# Editing a minibinder against a Streptomyces TetR-like protein

The target is a TetR-like C-terminal domain-containing protein from Streptomyces.

Target sequence: MPVDRQGNWLTTTDDIAGRILAWATALRDWSLANPQGFRLIYGDPVPGYQSPEGGPAPEAAKRACLGLTGLAAAAWPYAKTTQGGDHAWEDFAPELVDTVRRDNPDMPPAGLALALCLWGHMHGLVALEVYGHLGPQSLRPDELYHAEIRDLIRSLRLPASSDDSTLST

Starting binder: SYNKRQILMQILEEPIDLLQGQIQDKEGQIAKIDAAGDEAKAELREALKTRKEEAIKYRDLFKRQYDELEAQQ

Co-folded model of the target and the binder:
Amino acid sequence: MPVDRQGNWLTTTDDIAGRILAWATALRDWSLANPQGFRLIYGDPVPGYQSPEGGPAPEAAKRACLGLTGLAAAAWPYAKTTQGGDHAWEDFAPELVDTVRRDNPDMPPAGLALALCLWGHMHGLVALEVYGHLGPQSLRPDELYHAEIRDLIRSLRLPASSDDSTLST
Amino acid sequence: SYNKRQILMQILEEPIDLLQGQIQDKEGQIAKIDAAGDEAKAELREALKTRKEEAIKYRDLFKRQYDELEAQQ
């Protein structure tokens, strides 16, 4: 968990949009630079093998998306006006719930749903690129990705940067 | 403001964790096949070994990248 010297969360409320965009950009850049690693992590099973239930690999998979939970928690006070769904903590894996609630005690279950949905938007487009399904459809996949991420961020109703707003008021 | 180095380190945490879990699962399954002496699973054992070695390669690569970013702080 990224914290400052006082234990405070490193994300600031006045640049949440910038941090989400930076995260999404870094995720795509890393994935495209490491396509074999990406496929090993998220795809291509060993024929005839199923990971043991409750083993290390399924448990690590339940923790996927934790990098976005802090950003979703920071966005939640603003995003809650437009984010719906009748979510409950019982809808999610218990280990994930314990970690998320410890790290983000004020976030409701809908905040975790938001984190998973943000991850889904990013991962879905990136996976289409890595597996070669997007390239035949889009000649500018980087522009498509960033346009979608900007629209997604806009939907969160985040506040404007405080650097400019202090002079306006 | 945000710290691009910290974002990249956070991006790497998930791949490292997932690959570590995969390595441990495959080590356990190979050990079970070896202890049982199950020759019918020889092809599965070799596929698991190959995939484990690839996972170790990428886990170690991403750990090095993580450590390099951490050292720059």
């Amino acid at each position: 968990m990224p914290v400052d010297r006082q234990g405070n969360w490193l994300t600031t409320t006045d640049d949440i949009a910038g941090r989400i965009l930076a995260w999404a950009t870094a995720l795509r850049d890393w994935s495209l630079a490491n396509p074999q690693g990406f496929r090993l992590i998220y795809g291509d099973p060993v024929p005839g093998y199923q990971s043991p239930e409750g083993g290390p690999a399924p448990e690590a998979a339940k923790r996927a998306c934790l990098g976005l939970t802090g950003l979703a928690a920071a966005a939640w006070p603003y995003a809650k006006t437009t984010q719906g769904g009748d979510h409950a903590w019982e809808d999610f894996a218990p280990e994930l719930v314990d970690t998320v609630r410890r790290d983000n005690p004020d976030m409701p279950p809908a905040g975790l749903a938001l984190a998973l949905c943000l991850w889904g938007h990013m991962h879905g487009l990136v996976a289409l690129e890595v597996y070669g399904h997007l390239g035949p459809q889009s000649l500018r996949p980087d522009e498509l990705y960033h346009a979608e991420i900007r629209d997604l961020i806009r939907s969160l109703r985040l506040p404007a940067s405080s650097d400019d707003s202090t002079l306006s008021t | 403001s945000y710290n691009k180095r910290q974002i990249l380190m956070q991006i790497l945490e998930e791949p490292i964790d997932l690959l570590q879990g995969q390595i441990q699962d495959k080590e356990g399954q190979i050990a079970k096949i070896d202890a049982a002496g199950d020759e019918a699973k020889a092809e599965l054992r070799e596929a698991l070994k190959t995939r484990k070695e690839e996972a170790i390669k990428y886990r170690d690569l991403f750990k090095r990248q993580y450590d390099e970013l951490e050292a720059q702080q």

All structures and binding changes here are computed predictions, not measurements.

## Round 1: D25T and R51S

Together, D25T and R51S make predicted binding weaker. Binder D25, on helix 1, hydrogen-bonds to the backbone of target A57, while threonine finds no lasting partner. On helix 2, R51 lies against target L40 and V46 and bonds to the D44 backbone; serine only grazes L40. Both replacements probably sacrifice useful polar anchors. The starting design remains the running best.

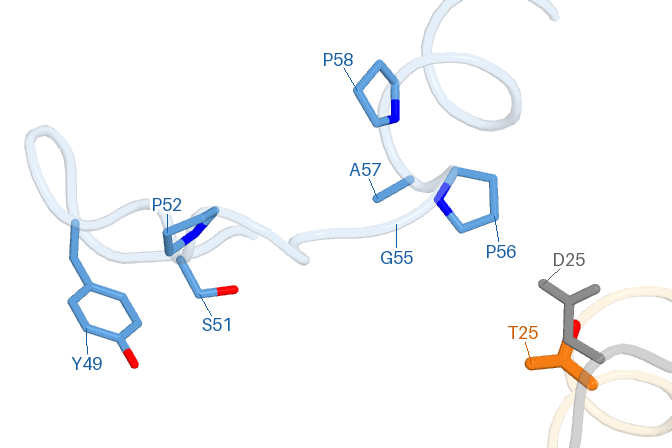
D25T near target Y49, S51 and A57, with the old side chain gray, the new one orange and target residues blue. In every panel, a dashed line is a polar contact in that particular model; the discussion ignores those that don't recur across predictions.

## Round 2: E54Q and F62Y

The binder bearing E54Q and F62Y is predicted to engage the target more tightly than the running best does. On helix 2, position 54 loses its charge but still rests on target L40. Tyrosine 62 keeps phenylalanine's contacts with target W30 and N34, reaches G37 and adds a hydrogen bond to N34. The added hydroxyl may help, though neither edit is tested alone. Both carry forward.

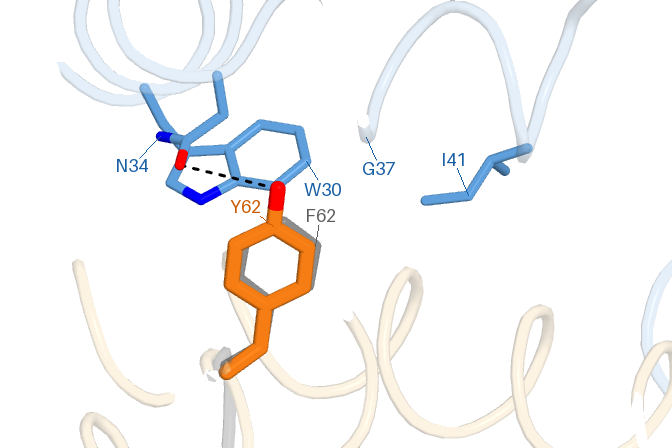
F62Y among target W30, N34, G37 and I41.

## Round 3: L8Y and P15E

The expected effect of L8Y and P15E is that binding stays about the same. On helix 1, L8 skims target W30, whereas tyrosine contacts A26, D29 and W30. Glutamate 15 keeps proline's contacts with target W30 and I41 and hydrogen-bonds to Y42. Binder E14 loses its own bond to Y42, so gains and losses may cancel. Neither edit is kept.

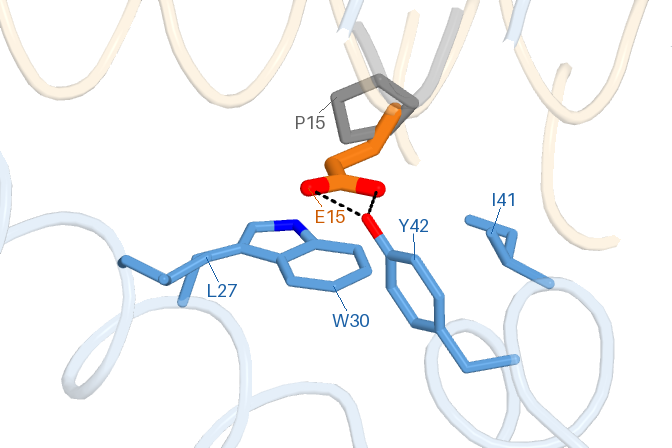
P15E beside target W30, I41 and Y42.

## Round 4: I11L and L19M

My guess from the prediction is that I11L with L19M greatly weakens binding. Both helix 1 positions keep their hydrophobic partners, with 11 adding target A26 and 19 adding G37. Between them, however, binder P15 and L18 lose contact with target I41 and Y42, respectively. The new shapes may unsettle the helix's fit, and both are dropped.

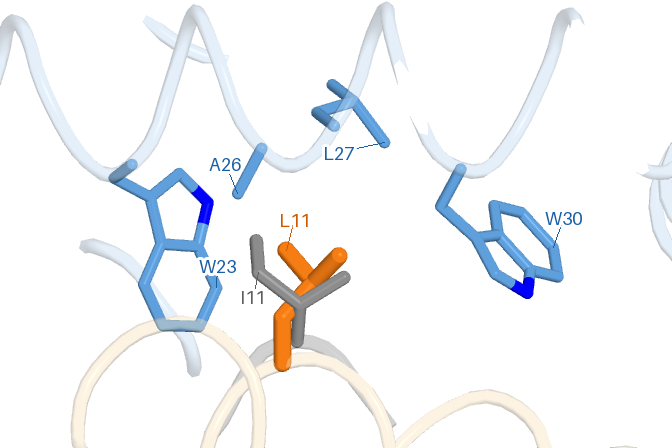
I11L against target W23, A26, L27 and W30.

## Round 5: Q6R and L44A

Here the binder carries Q6R and L44A, and it underperforms the running best in predicted binding. Q6, on helix 1, leans on target W9, but arginine holds no steady contact. On helix 2, alanine 44 sits against target Y49, which leucine only brushed. Hydrogen bonds to target Y42 and Y49 also disappear elsewhere, possibly adding to the cost. Neither edit stays.

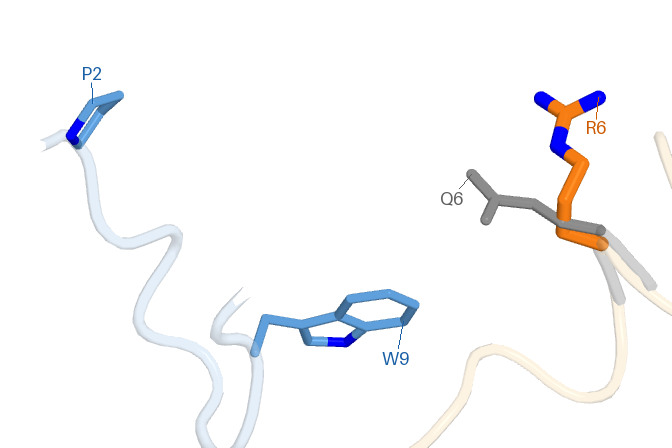
Q6R near target P2 and W9.

## Round 6: L48F and A55F

L48F and A55F make modelled binding much weaker. Binder L48 spans target V46 and Y49; phenylalanine retains only Y49. F55 presses on target L40, which alanine hardly reached, while binder L19 loses its L40 contact and Q22 its bond to that backbone. Two added rings on helix 2 may crowd this surface. Both are discarded.

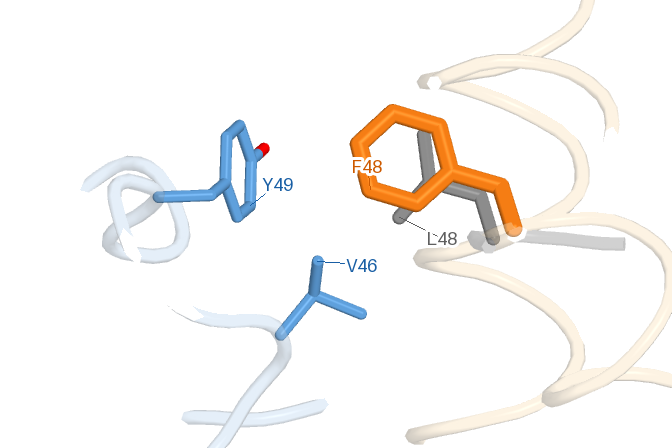
L48F beside target V46 and Y49.

## Round 7: D25F and R51V

With D25F and R51V, the binder is predicted to hold the target far less tightly than the running best does. D25 hydrogen-bonds to target Y49 and S51, which a phenylalanine ring cannot do; it lies on G54 and G55 instead. Valine 51 keeps target V46 but loses L40 and the D44 backbone bond. As in round 1, lost polar anchors are a plausible cause. The running best stands.

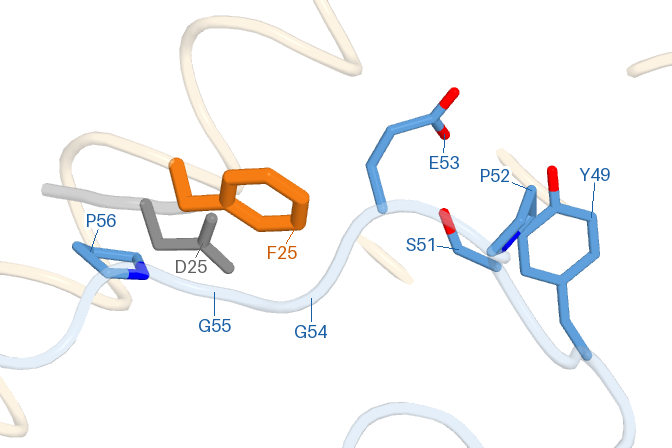
D25F near target Y49, S51, G54 and G55.

## Round 8: P15M and Q29A

The computed effect of P15M and Q29A is that binding gets much stronger. Methionine 15 touches target W30 and I41, as proline did, while alanine 29 keeps target Y49 and loses P52. These contacts hardly explain the gain. Replacing a proline inside helix 1 may improve its geometry, but P15E also does that in round 3 without a net gain, so methionine's hydrophobicity or Q29A may matter. Both carry forward.

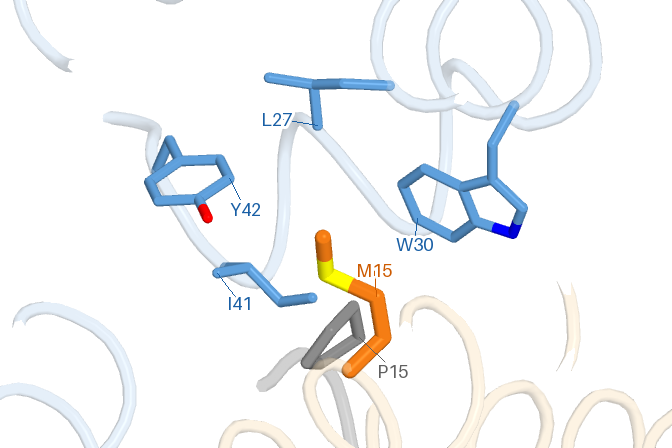
P15M among target L27, W30, I41 and Y42.

## Round 9: N3L and L44F

Going by the prediction, N3L with L44F weakens binding. At the start of helix 1, position 3 makes only glancing contacts before and after. Phenylalanine 44 settles on target V46, G48 and Y49, which leucine skimmed, but binder D25 loses its hydrogen bond to Y49. That may be a poor trade, and neither edit is retained.

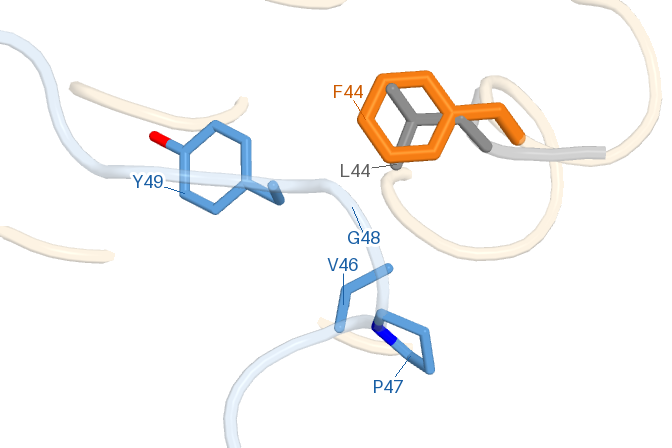
L44F along target V46, P47, G48 and Y49.

## Round 10: E14I and A55K

This binder carries E14I and A55K and outperforms the running best in modelled binding. Isoleucine 14 keeps glutamate's contact with target A64 and adds W23, a nonpolar setting that plausibly suits it better. Lysine 55 reaches farther than alanine, lying against target L40 and hydrogen-bonding to its backbone. Either could contribute, and both are kept, although binder Y62 loses its bond to target N34.

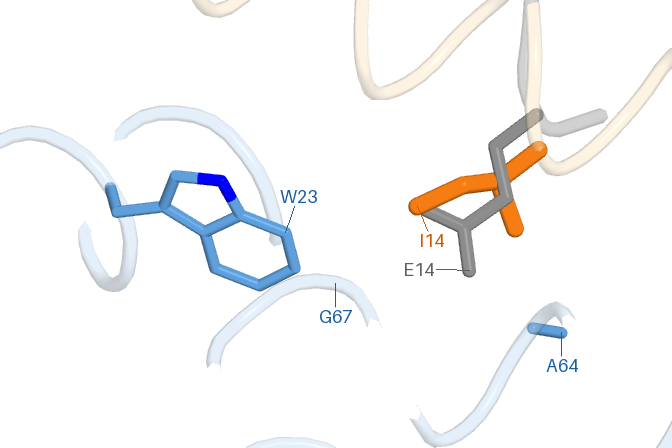
E14I near target W23, A64 and G67.

## Round 11: Q54V and K55D

Q54V and K55D make predicted binding weaker. Valine 54 meets target L40 as glutamine did. Aspartate 55 scarcely reaches L40 and loses lysine's backbone hydrogen bond; it may also repel nearby target D44. The binder keeps Q54 and K55.

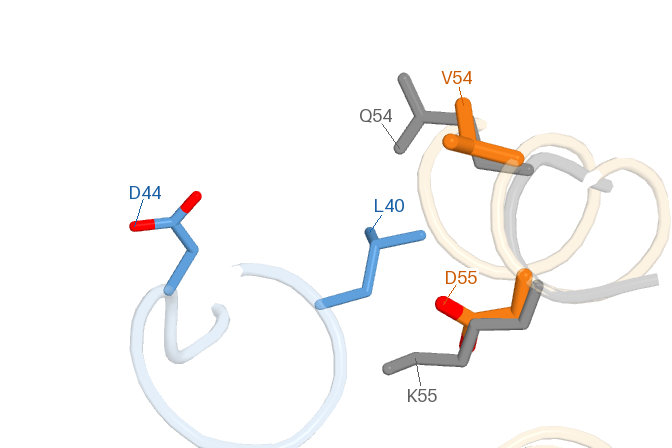
Q54V and K55D beside target L40 and D44.

## Round 12: Q6Y and Y62N

The binder bearing Q6Y and Y62N is expected to engage the target far less tightly than the running best does. Beforehand, Q6 touches target W9, and Y62 covers W30, N34 and G37. The variant cannot be placed reliably, so its contacts are unknown and losing the ring at 62 is only a possible explanation. Both edits are dropped.

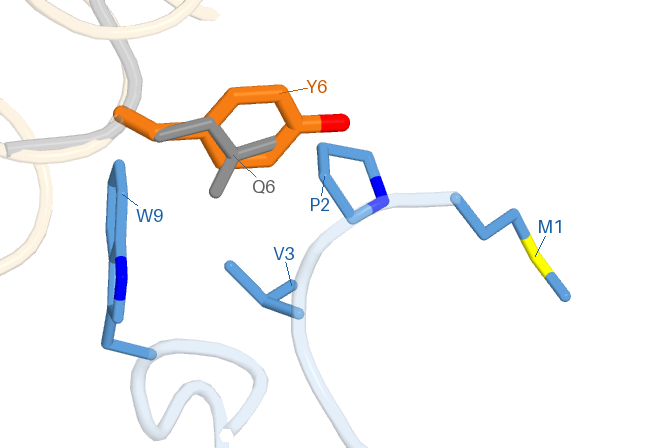
Q6Y with target M1, P2, V3 and W9.

## Round 13: Y2M and R51Y

The predicted effect of Y2M and R51Y is that binding gets weaker. Position 2, in the binder's opening loop, only brushes the target either way. R51 now forms a salt bridge with target D44 and bonds to the D44 and P45 backbones. Tyrosine still rests on D44 and V46 but loses those polar links, suggesting bulk alone is insufficient. Neither edit is adopted.

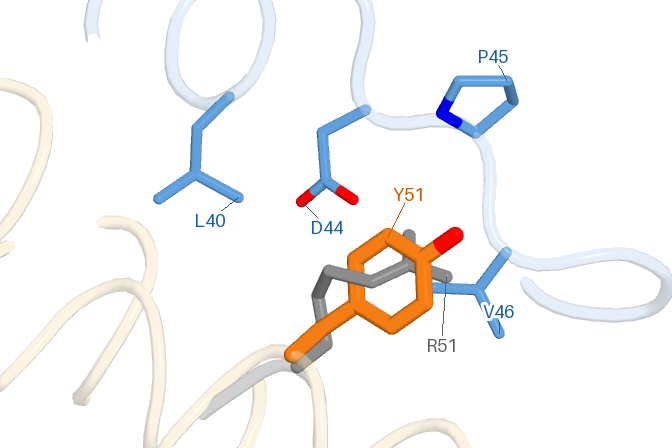
R51Y near target L40, D44, P45 and V46.

## Round 14: L19F and Q22F

I expect from the modelling that L19F with Q22F sharply weakens binding. Position 19 spreads from target I41 onto G37 and L40, while F22 trades glutamine's bond to the I41 backbone for contact with I41 and A57. Binder M15 and L18 both lose target Y42, so the rings may prop helix 1 out of place. The running best is unchanged.

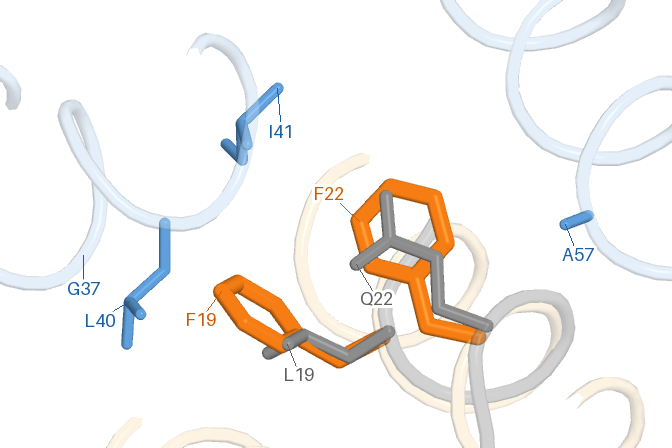
L19F and Q22F among target G37, L40, I41 and A57.

## Round 15: G21L and Q65W

Carrying G21L and Q65W, the binder underperforms the running best in computed binding. G21, on helix 1, makes a backbone-to-backbone hydrogen bond with target A57. Leucine loses it while touching P56, E59, A60 and R63, perhaps because its side chain prevents close approach. On helix 2, tryptophan 65 meets target W30 more fully than glutamine, but binder L12 loses that partner. Both edits are set aside.

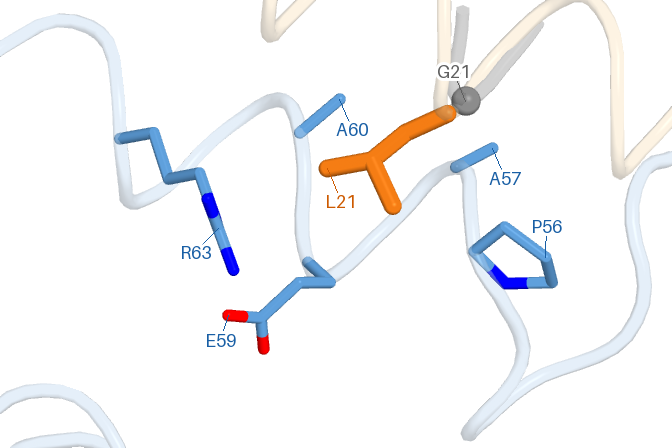
G21L beside target P56, A57, E59, A60 and R63.

## Round 16: L18E and L48Q

L18E and L48Q make predicted binding much weaker. Binder L18 nestles among target I41, Y42, A60, A61 and A64, and L48 covers V46 and Y49. No dependable arrangement emerges for the variant, but putting charged and polar groups on these hydrophobic patches is probably costly. Both leucines stay.

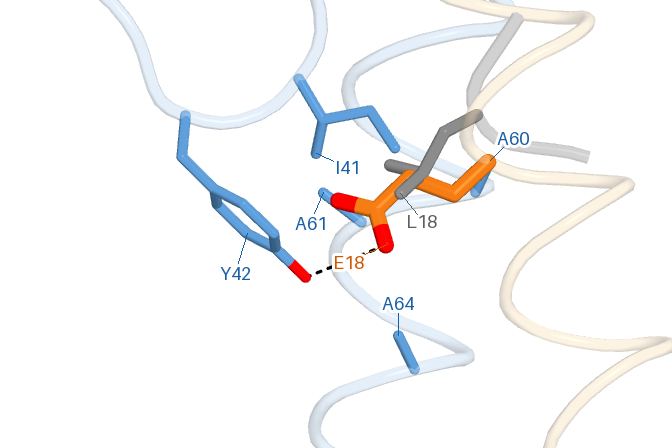
L18E with target I41, Y42, A60, A61 and A64.

## The resulting design

The overall best carries E14I, P15M, Q29A, E54Q, A55K and F62Y. It has a confidently modelled interface and is predicted to bind far better than the start.

Final binder: SYNKRQILMQILEIMIDLLQGQIQDKEGAIAKIDAAGDEAKAELREALKTRKEQKIKYRDLYKRQYDELEAQQ

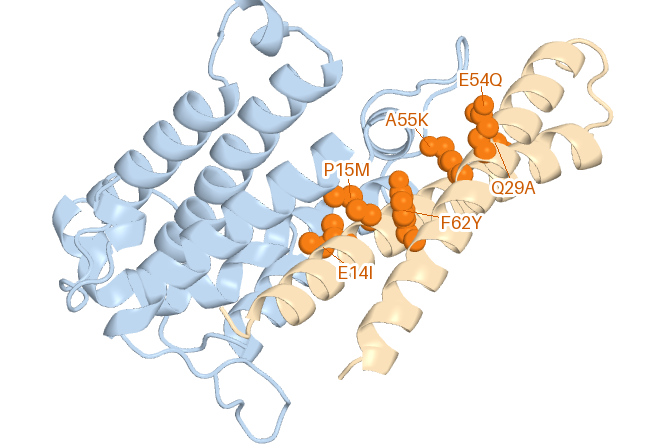
The final complex, with the target pale blue, the binder pale orange and side chains changed from the start as orange spheres.

## What this target wants

Every edit comes paired, so single-position preferences are inferences. The predictions favor a hydrophobic face on helix 1, with I11, I14, M15, L18 and L19 covering target W23, W30, I41, Y42 and A64. On helix 2, they favor leucine at 48 against target V46 and Y49, and an aromatic at 62 against W30.

Around that core, they favor specific polar links: binder Q22 and K55 to the target's I41 and L40 backbones, D25 to Y49 and S51, and R51 to D44. Glycine at 21 appears to leave room for backbone contact with target A57.

The predictions argue against polar replacements at binder 18 and 48, shortening R51, an acid at 55, and added rings at 19, 22, 25, 48 or 55. Even conservative swaps at 11 and 19 fare poorly together, so judge each new contact against what its neighbors lose.